Scientist: The target is a glycosyltransferase from Eubacteriales, and the site is a mostly helical stretch near its N terminus, with nearby loops.

Its sequence is: MKKLRKICAFLPTKLVVYIDNFRAYGKVLNLNDPKYYGEKIQWIKLYGQVEKFTLLVDKYQVRSYVEEKIGSVYLPELYRIYESVYEINYDELPEKFVLKLNNGSGGNIICTDKSLLDKETTNEKLRRLMKEKYYKYTKELQYKNIKTMILCEEYLEDNRGGLIEYSLHCFNGKVEFVEVHTDRFNVYKENYYYPDWSEAKFRGKSKNRAKCIDKPKNLEKLIELSEILASDFTYVRVDFNAVDNKLYFGELTFTPSSGTEGFYPIEYDLEIAEMIDLSKY

The starting minibinder is: DEVLSIELQVIDGVPTPDPRFHHHLLIFDMRFRNADTGRVYDVTYYFNFLKNLDSDDGDDDELDVKAVRH

Structure prediction before any mutation:
């Protein structure tokens, strides 16, 4: 993984998308007539003019978009922003908080008890994450011009000890299916549901599934909000977290997994890909 | 520089002495246009992956890359 990333950082985007497609499907990318979900994501990375989404994939800047479209009640409270690790004064922060990068994927630092926080270890992790320029090797160029910042947000408490993450896949402004992640403290479980909460007949790359996930009480609101946020885009994944029946916006994603992951079995991958209309890009 | 064409050839499943591992060779024949001069030139990239057949992630521990500009 690291050796391939280093090499891809120096390769042209058009070459990297072929490599990524081969990794996902074991097949040659067909840019003239993409059929698979991952092929369409690689096409979007190349031709989809994705840099127009830069303000929307920046976890700080997207807050204005969310406030405008659905209101600020769905945003986690933002306590502080930092341009460097040196600016962080942990004494002024509340007892519980989350530190994350505005341009990152994963790597959140969760503090639920400041007396247990190892500040030096935390600072070193943040320094490492700030140096990572994932767009250089993923070629997701919508992330290229984001000024890297550290965001300190409220910790989202779950009275059952776990966060439920919803990723709503929106095609032409409509939610077609919902990806659900549970059990964040162990091995994440990944389940797929249709908008009526019937279980999907397909899975993603992960084989780890919870047996059954109850229909969220706020499912109709979740779909409504996601469709509002997605209304201007051909394809976008809208992420929310749910805590005690309250919804919190997570992020917008336009090239999920950088096109390196598809859906199984393959006939569903093709069916999902059909919903992405590349002519609208 | 502008990429004018790409041709990919895959040679996969090449055995190694360790039966857990195979080589996969990707050969990219690429044609470019120089952005400053407009000259067209060709580069062949060779990617030789060592794939662990017991792994699902598809990533390799070993990667050798060679580029030949014509």
């Amino acid at each position: 993984m690291k050796k391939l990333r280093k090499i891809c950082a120096f390769l042209p985007t058009k070459l990297v998308v072929y490599i990524d497609n081969f990794r996902a499907y074991g097949k040659v990318l067909n840019l003239n007539d993409p059929k698979y979900y991952g092929e369409k994501i690689q096409w979007i990375k190349l031709y989809g003019q994705v840099e127009k989404f830069t303000l929307l994939v920046d976890k700080y800047q997207v807050r204005s978009y969310v406030e405008e479209k659905i209101g600020s009640v769905y945003l986690p409270e933002l306590y502080r922003i930092y341009e460097s690790v040196y600016e962080i004064n942990y004494d002024e922060l509340p007892e519980k908080f989350v530190l994350k990068l505005n341009n990152g994927s994963g790597g959140n630092i969760i503090c639920t008890d400041k007396s247990l926080l190892d500040k030096e270890t935390t600072n070193e992790k943040l320094r490492r994450l700030m140096k990572e320029k994932y767009y250089k090797y993923t070629k997701e160029l919508q992330y290229k011009n984001i000024k890297t910042m550290i965001l300190c947000e409220e910790y989202l408490e779950d009275n059952r000890g776990g966060l439920i993450e919803y990723s709503l896949h929106c095609f032409n402004g409509k939610v077609e299916f919902v990806e659900v992640h549970t059990d964040r403290f162990n091995v994440y479980k990944e389940n797929y549901y249709y908008p009526d909460w019937s279980e999907a007949k397909f899975r993603g790359k992960s084989k780890n599934r919870a047996k059954c996930i109850d229909k969220p009480k706020n499912l109709e609101k979740l779909i409504e909000l996601s469709e509002i946020l997605a209304s201007d885009f051909t394809y976008v994944r809208v992420d929310f977290n749910a805590v005690d029946n309250k919804l919190y916006f997570g992020e917008l994603t336009f090239t999920p997994s950088s096109g390196t992951e598809g859906f199984y079995p393959i006939e569903y991958d093709l069916e999902i890909a059909e919903m992405i209309d590349l002519s609208k890009y | 520089d502008e990429v004018l064409s790409i041709e990919l050839q895959v040679i996969d499943g090449v055995p190694t002495p360790d039966p857990r591992f195979h080589h996969h060779l990707l050969i990219f024949d690429m044609r470019f246009r120089n952005a400053d001069t407009g000259r067209v030139y060709d580069v062949t990239y060779y990617f030789n992956f060592l794939k662990n057949l017991d792994s699902d992630d598809g990533d390799d521990d070993e990667l050798d890359v060679k580029a030949v500009r014509h």

Colleague: Every structure and binding outcome here is computed from models of the complex, and none is measured.

Scientist: Is the binder mutation V3E something I'd regret ordering?

Colleague: Not really; predicted binding is about the same, so the start remains the working design. This puts a charge on the first strand, but neither version docks reliably enough to assign contacts.

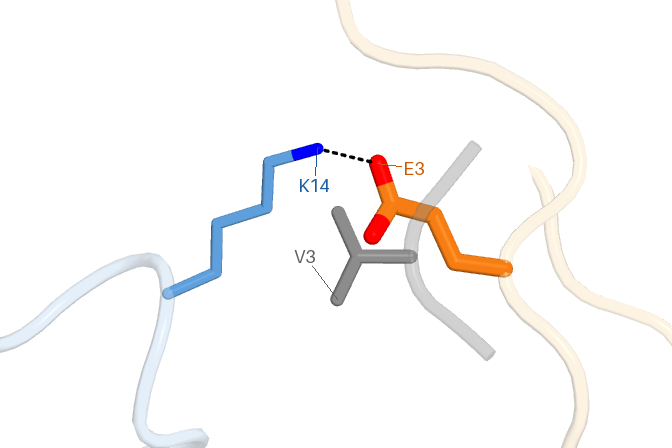
V3E beside target K14, with the old side chain gray, the new one orange and the target blue. Dashes in these pictures mark polar contacts in a single prediction; only those that persist from model to model count as bonds in the text.

Scientist: Would F47S count as affinity-maturing?

Colleague: No, it erodes predicted affinity. Neither version has a dependable pose, so I can only suggest that a small polar serine removes useful hydrophobic surface from the third strand.

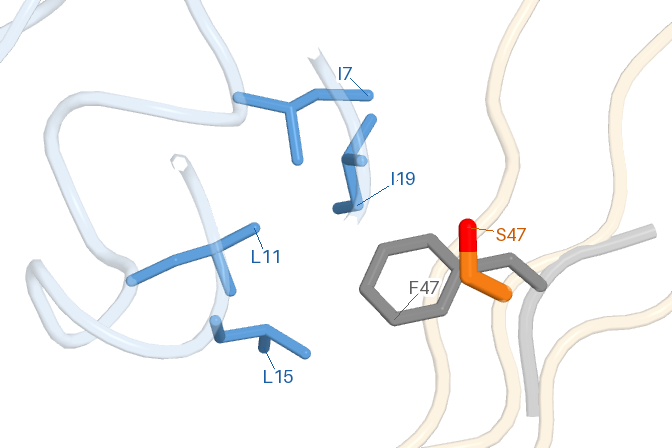
F47S with target I7, L11, L15 and I19.

Scientist: Is the F47V variant predicted to be the better binder?

Colleague: Yes, predicted better, and it becomes the working design. The binder now adopts a credible pose, with its V47 against target I19. Valine suits a strand and may fit where phenylalanine is too bulky and serine too polar.

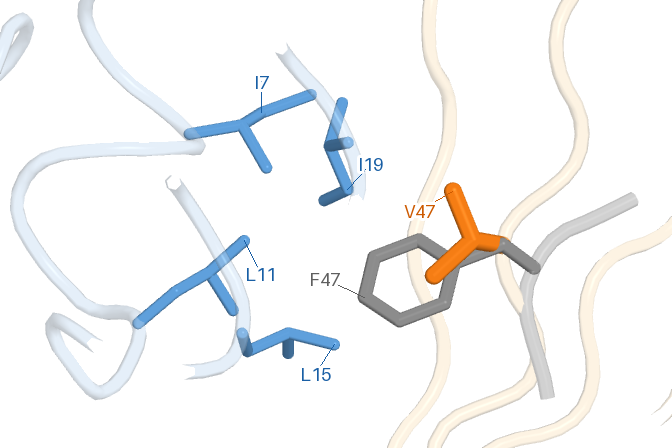
F47V with target I7, L11, L15 and I19.

Scientist: Should the combination of V3E, F32I and D59Y be avoided?

Colleague: Not necessarily; it's predicted neutral and isn't kept. Binder E3 retains valine's contact with target K14, adds P12 and hydrogen-bonds to the T13 and K14 backbone. F32I loosens packing against target P12, while D59Y trades a faint contact with target M1 for one with R23. Elsewhere, binder L8 gains target Y18 and binder M30 loses target L15. Gains and losses may cancel.

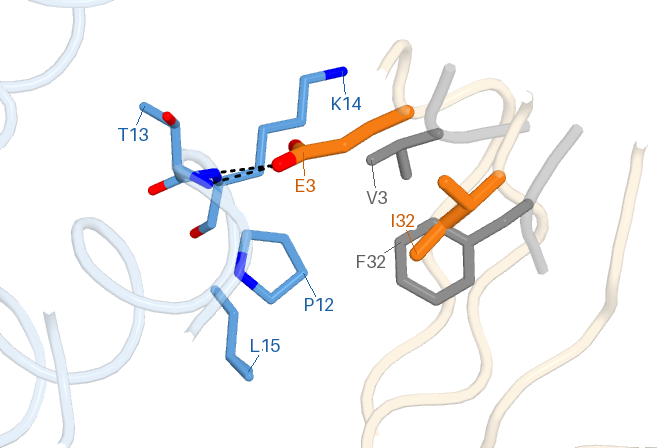
V3E and F32I with target P12, T13, K14 and L15.

Scientist: Would I regret ordering D56N?

Colleague: Not really; modelled binding hardly moves. This loop aspartate grazes target K205 and K207, whereas asparagine makes a backbone hydrogen bond to K205, without evident benefit.

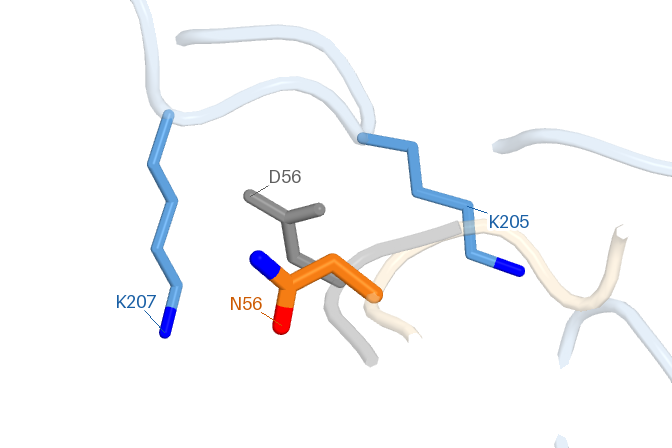
D56N near target K205 and K207.

Scientist: Would L63I mature affinity?

Colleague: No, predicted affinity stays flat. Both side chains pack from the fourth strand against target L4 and I19, which seem to accept either aliphatic shape.

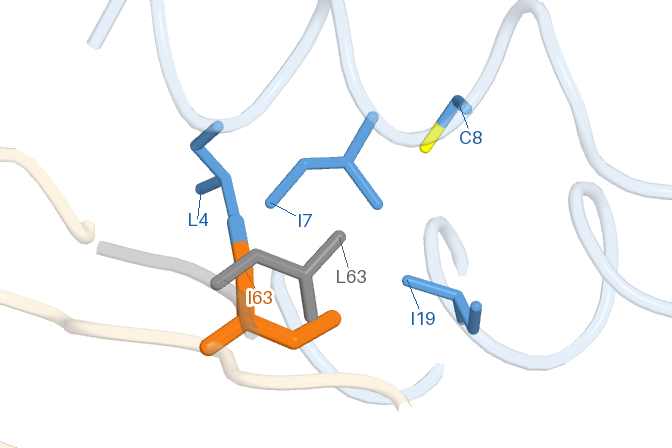
L63I with target L4, I7, C8 and I19.

Scientist: Is the Y45H variant expected to bind better?

Colleague: No, it's predicted worse. Binder Y45, on the third strand, lies against target L11, P12 and L15, and with histidine the pose becomes uncertain. A smaller, more polar ring probably covers that nonpolar patch poorly.

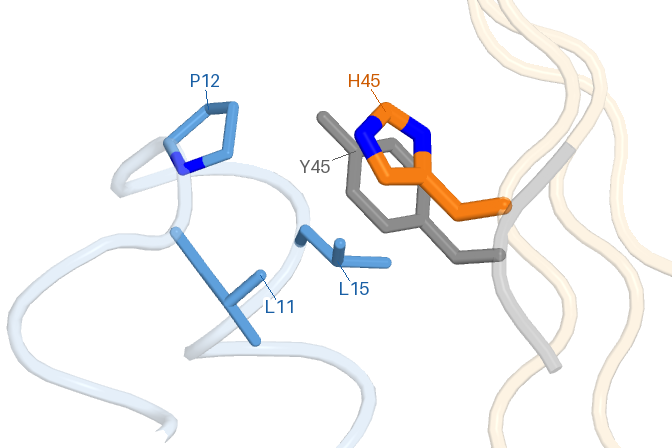
Y45H with target L11, P12 and L15.

Scientist: Should L8V be avoided?

Colleague: No, it boosts predicted binding and joins F47V in the working design. Leucine on the first strand contacts target V28, while valine meets both V28 and Y18. The shorter side chain may let the strand settle closer.

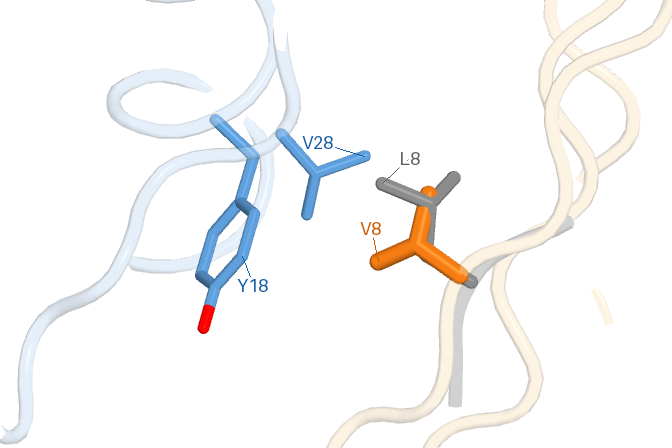
L8V beside target Y18 and V28.

Scientist: Is A35P an order I'd regret?

Colleague: Not really; expected binding is essentially unchanged. Neither residue keeps contact with the target, and the binder loop apparently tolerates proline's rigidity.

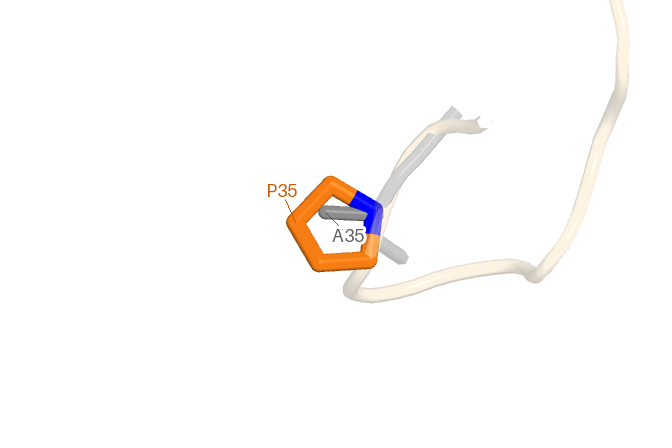
A35P, with no target residue near enough to show.

Scientist: Would you call D64G affinity-maturing?

Colleague: No, computed affinity stays level. Aspartate and glycine both only brush target I7, so this fourth-strand side chain seems to contribute little.

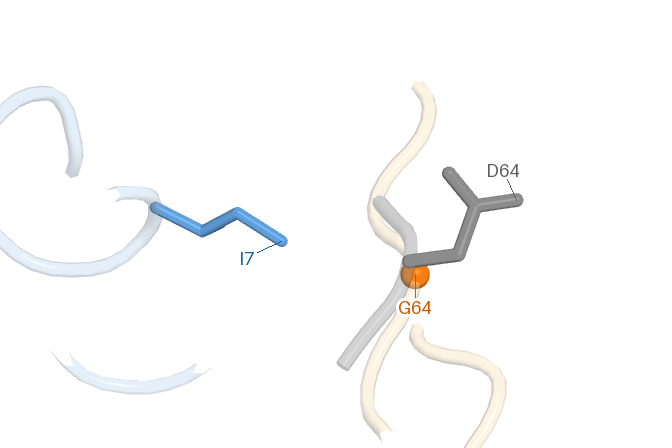
D64G near target I7.

Scientist: Does D57R make a better binder?

Colleague: No, it's predicted comparable. In this loop, arginine still packs against target K205 but exchanges the backbone hydrogen bond to it for a salt bridge with target E261. Binder K51 also gains a hydrogen bond to the backbone of target R23. These polar contacts may only repay the lost bond and the cost of shedding water.

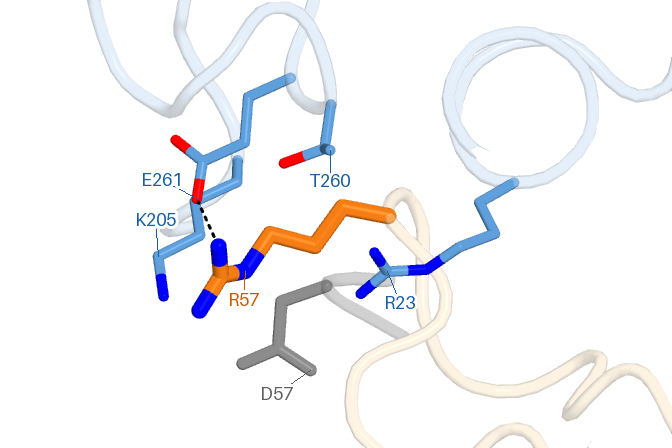
D57R with target R23, K205, T260 and E261, the old binder overlaid on the new pose.

Scientist: Should I steer clear of E62G?

Colleague: Not necessarily; it's neutral in the predictions. The fourth-strand glutamate only skims target K3, and glycine has no lasting contact, so little is lost.

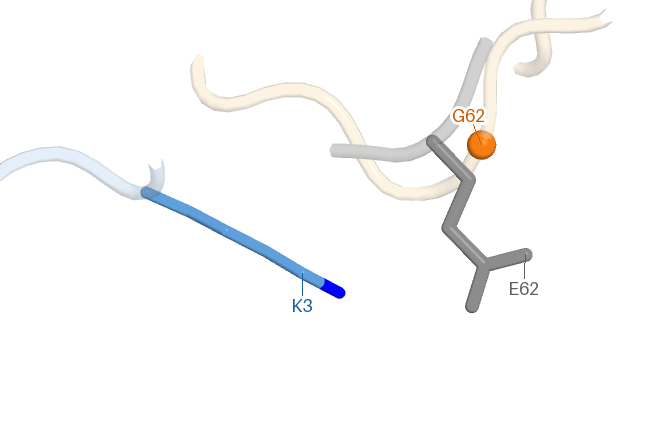
E62G near target K3.

Scientist: Would I regret ordering F28W?

Colleague: Probably; predicted binding gets far worse. Binder F28, on the second strand, rests against target L15 and Y18, and tryptophan leaves no reliable pose. Its larger ring system likely cannot fit against that helix.

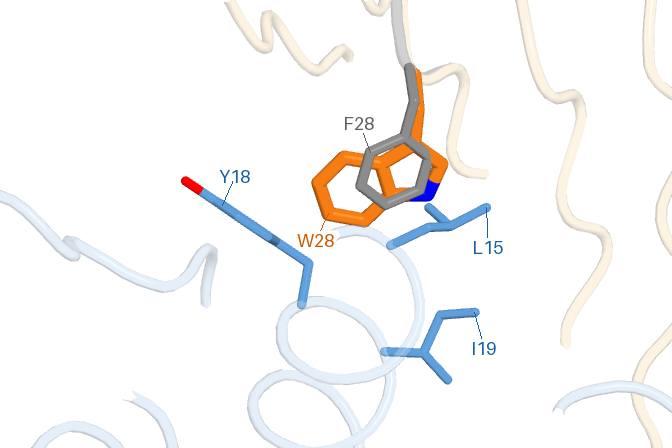
F28W with target L15, Y18 and I19.

Scientist: Is K51Y an affinity-maturing mutation?

Colleague: No, modelled affinity is about the same. The third-strand lysine makes glancing contact with target R23, and tyrosine finds no steady partner for its ring.

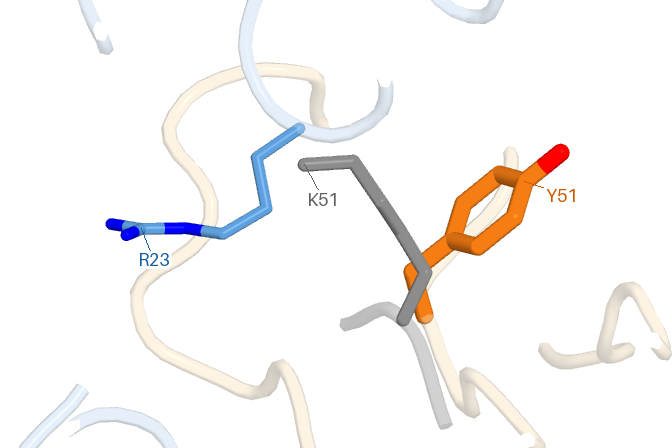
K51Y near target R23.

Scientist: Is the F49Y variant predicted to bind better?

Colleague: Yes, predicted better, and the mutation is carried forward. Tyrosine preserves this third-strand position's packing against target L4 and R23 and adds F22. Its hydroxyl may suit the partly polar surroundings of the arginine, though no new hydrogen bond is evident.

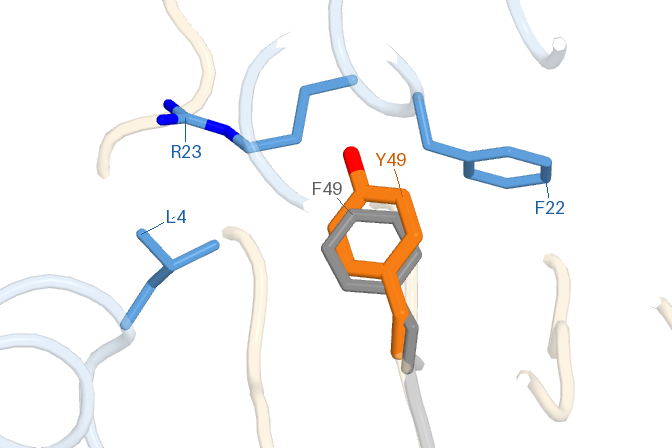
F49Y with target L4, F22 and R23.

Scientist: Should K66Y be avoided?

Colleague: Not necessarily; the predicted effect is neutral. Neither residue engages the target from this fourth-strand position. Binder D56 loses a backbone hydrogen bond to target K205, at no apparent cost.

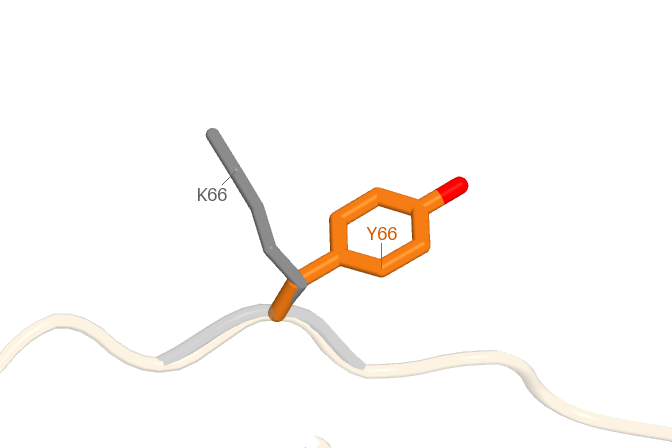
K66Y, with no target residue near enough to show.

Scientist: Would I regret ordering H24Y, N48H and G58L together?

Colleague: No, they improve predicted binding, and all three are kept. On the second strand, binder Y24 packs against target F22 as histidine does. N48H, on the third, gives up a marginal contact with target M1. In the binder loop, G58 only grazes target R23 and K205, whereas leucine packs against target R23 and T260 and makes a backbone hydrogen bond to R23. Binder D56 also gains a salt bridge with target K207. The loop contacts offer a plausible explanation, but no variant separates these mutations.

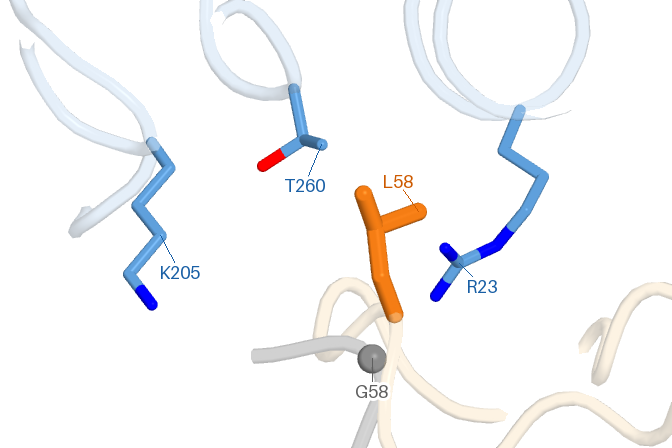
G58L with target R23, K205 and T260.

Scientist: Which design comes out best overall?

Colleague: The one carrying L8V, H24Y, F47V, N48H, F49Y and G58L. It is predicted to bind far better than the start, with a confidently modelled interface.

Its sequence is: DEVLSIEVQVIDGVPTPDPRFHHYLLIFDMRFRNADTGRVYDVTYYVHYLKNLDSDDLDDDELDVKAVRH

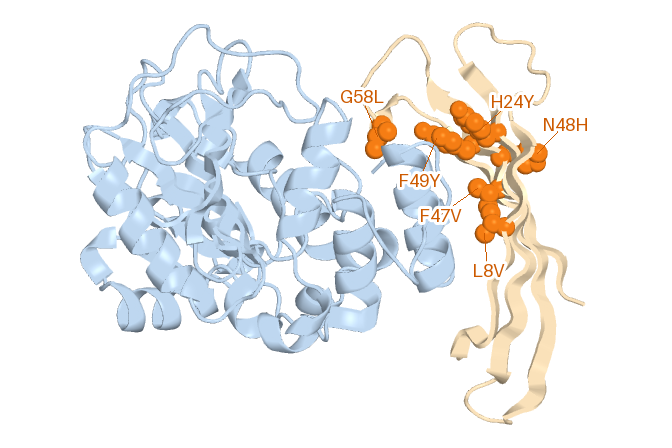
The final complex, with the target pale blue, the binder pale orange and side chains that differ from the start as orange spheres.

Scientist: So what does this target want from a binder?

Colleague: The predictions favor a hydrophobic sheet face fitted closely to the target's helices. That means compact valines at binder position 47, against target I19, and position 8, against target Y18 and V28. Leucine or isoleucine serves at binder position 63, against target L4 and I19.

They also favor aromatics of the appropriate size: binder F28 against target L15, Y18 and I19, binder Y45 against target P12 and L15, and binder Y49 against target F22 and R23. Binder V10, Y24 and L26 gather around target F22 as well. Binder L58 and D56 extend the interface to target T260 and K207, though their individual worth is uncertain.

The predictions argue against tryptophan at binder position 28 above all, then histidine at 45, and serine or phenylalanine at 47. Mutations at binder positions with little target contact, such as 35, 51, 62, 64 and 66, are expected to offer little.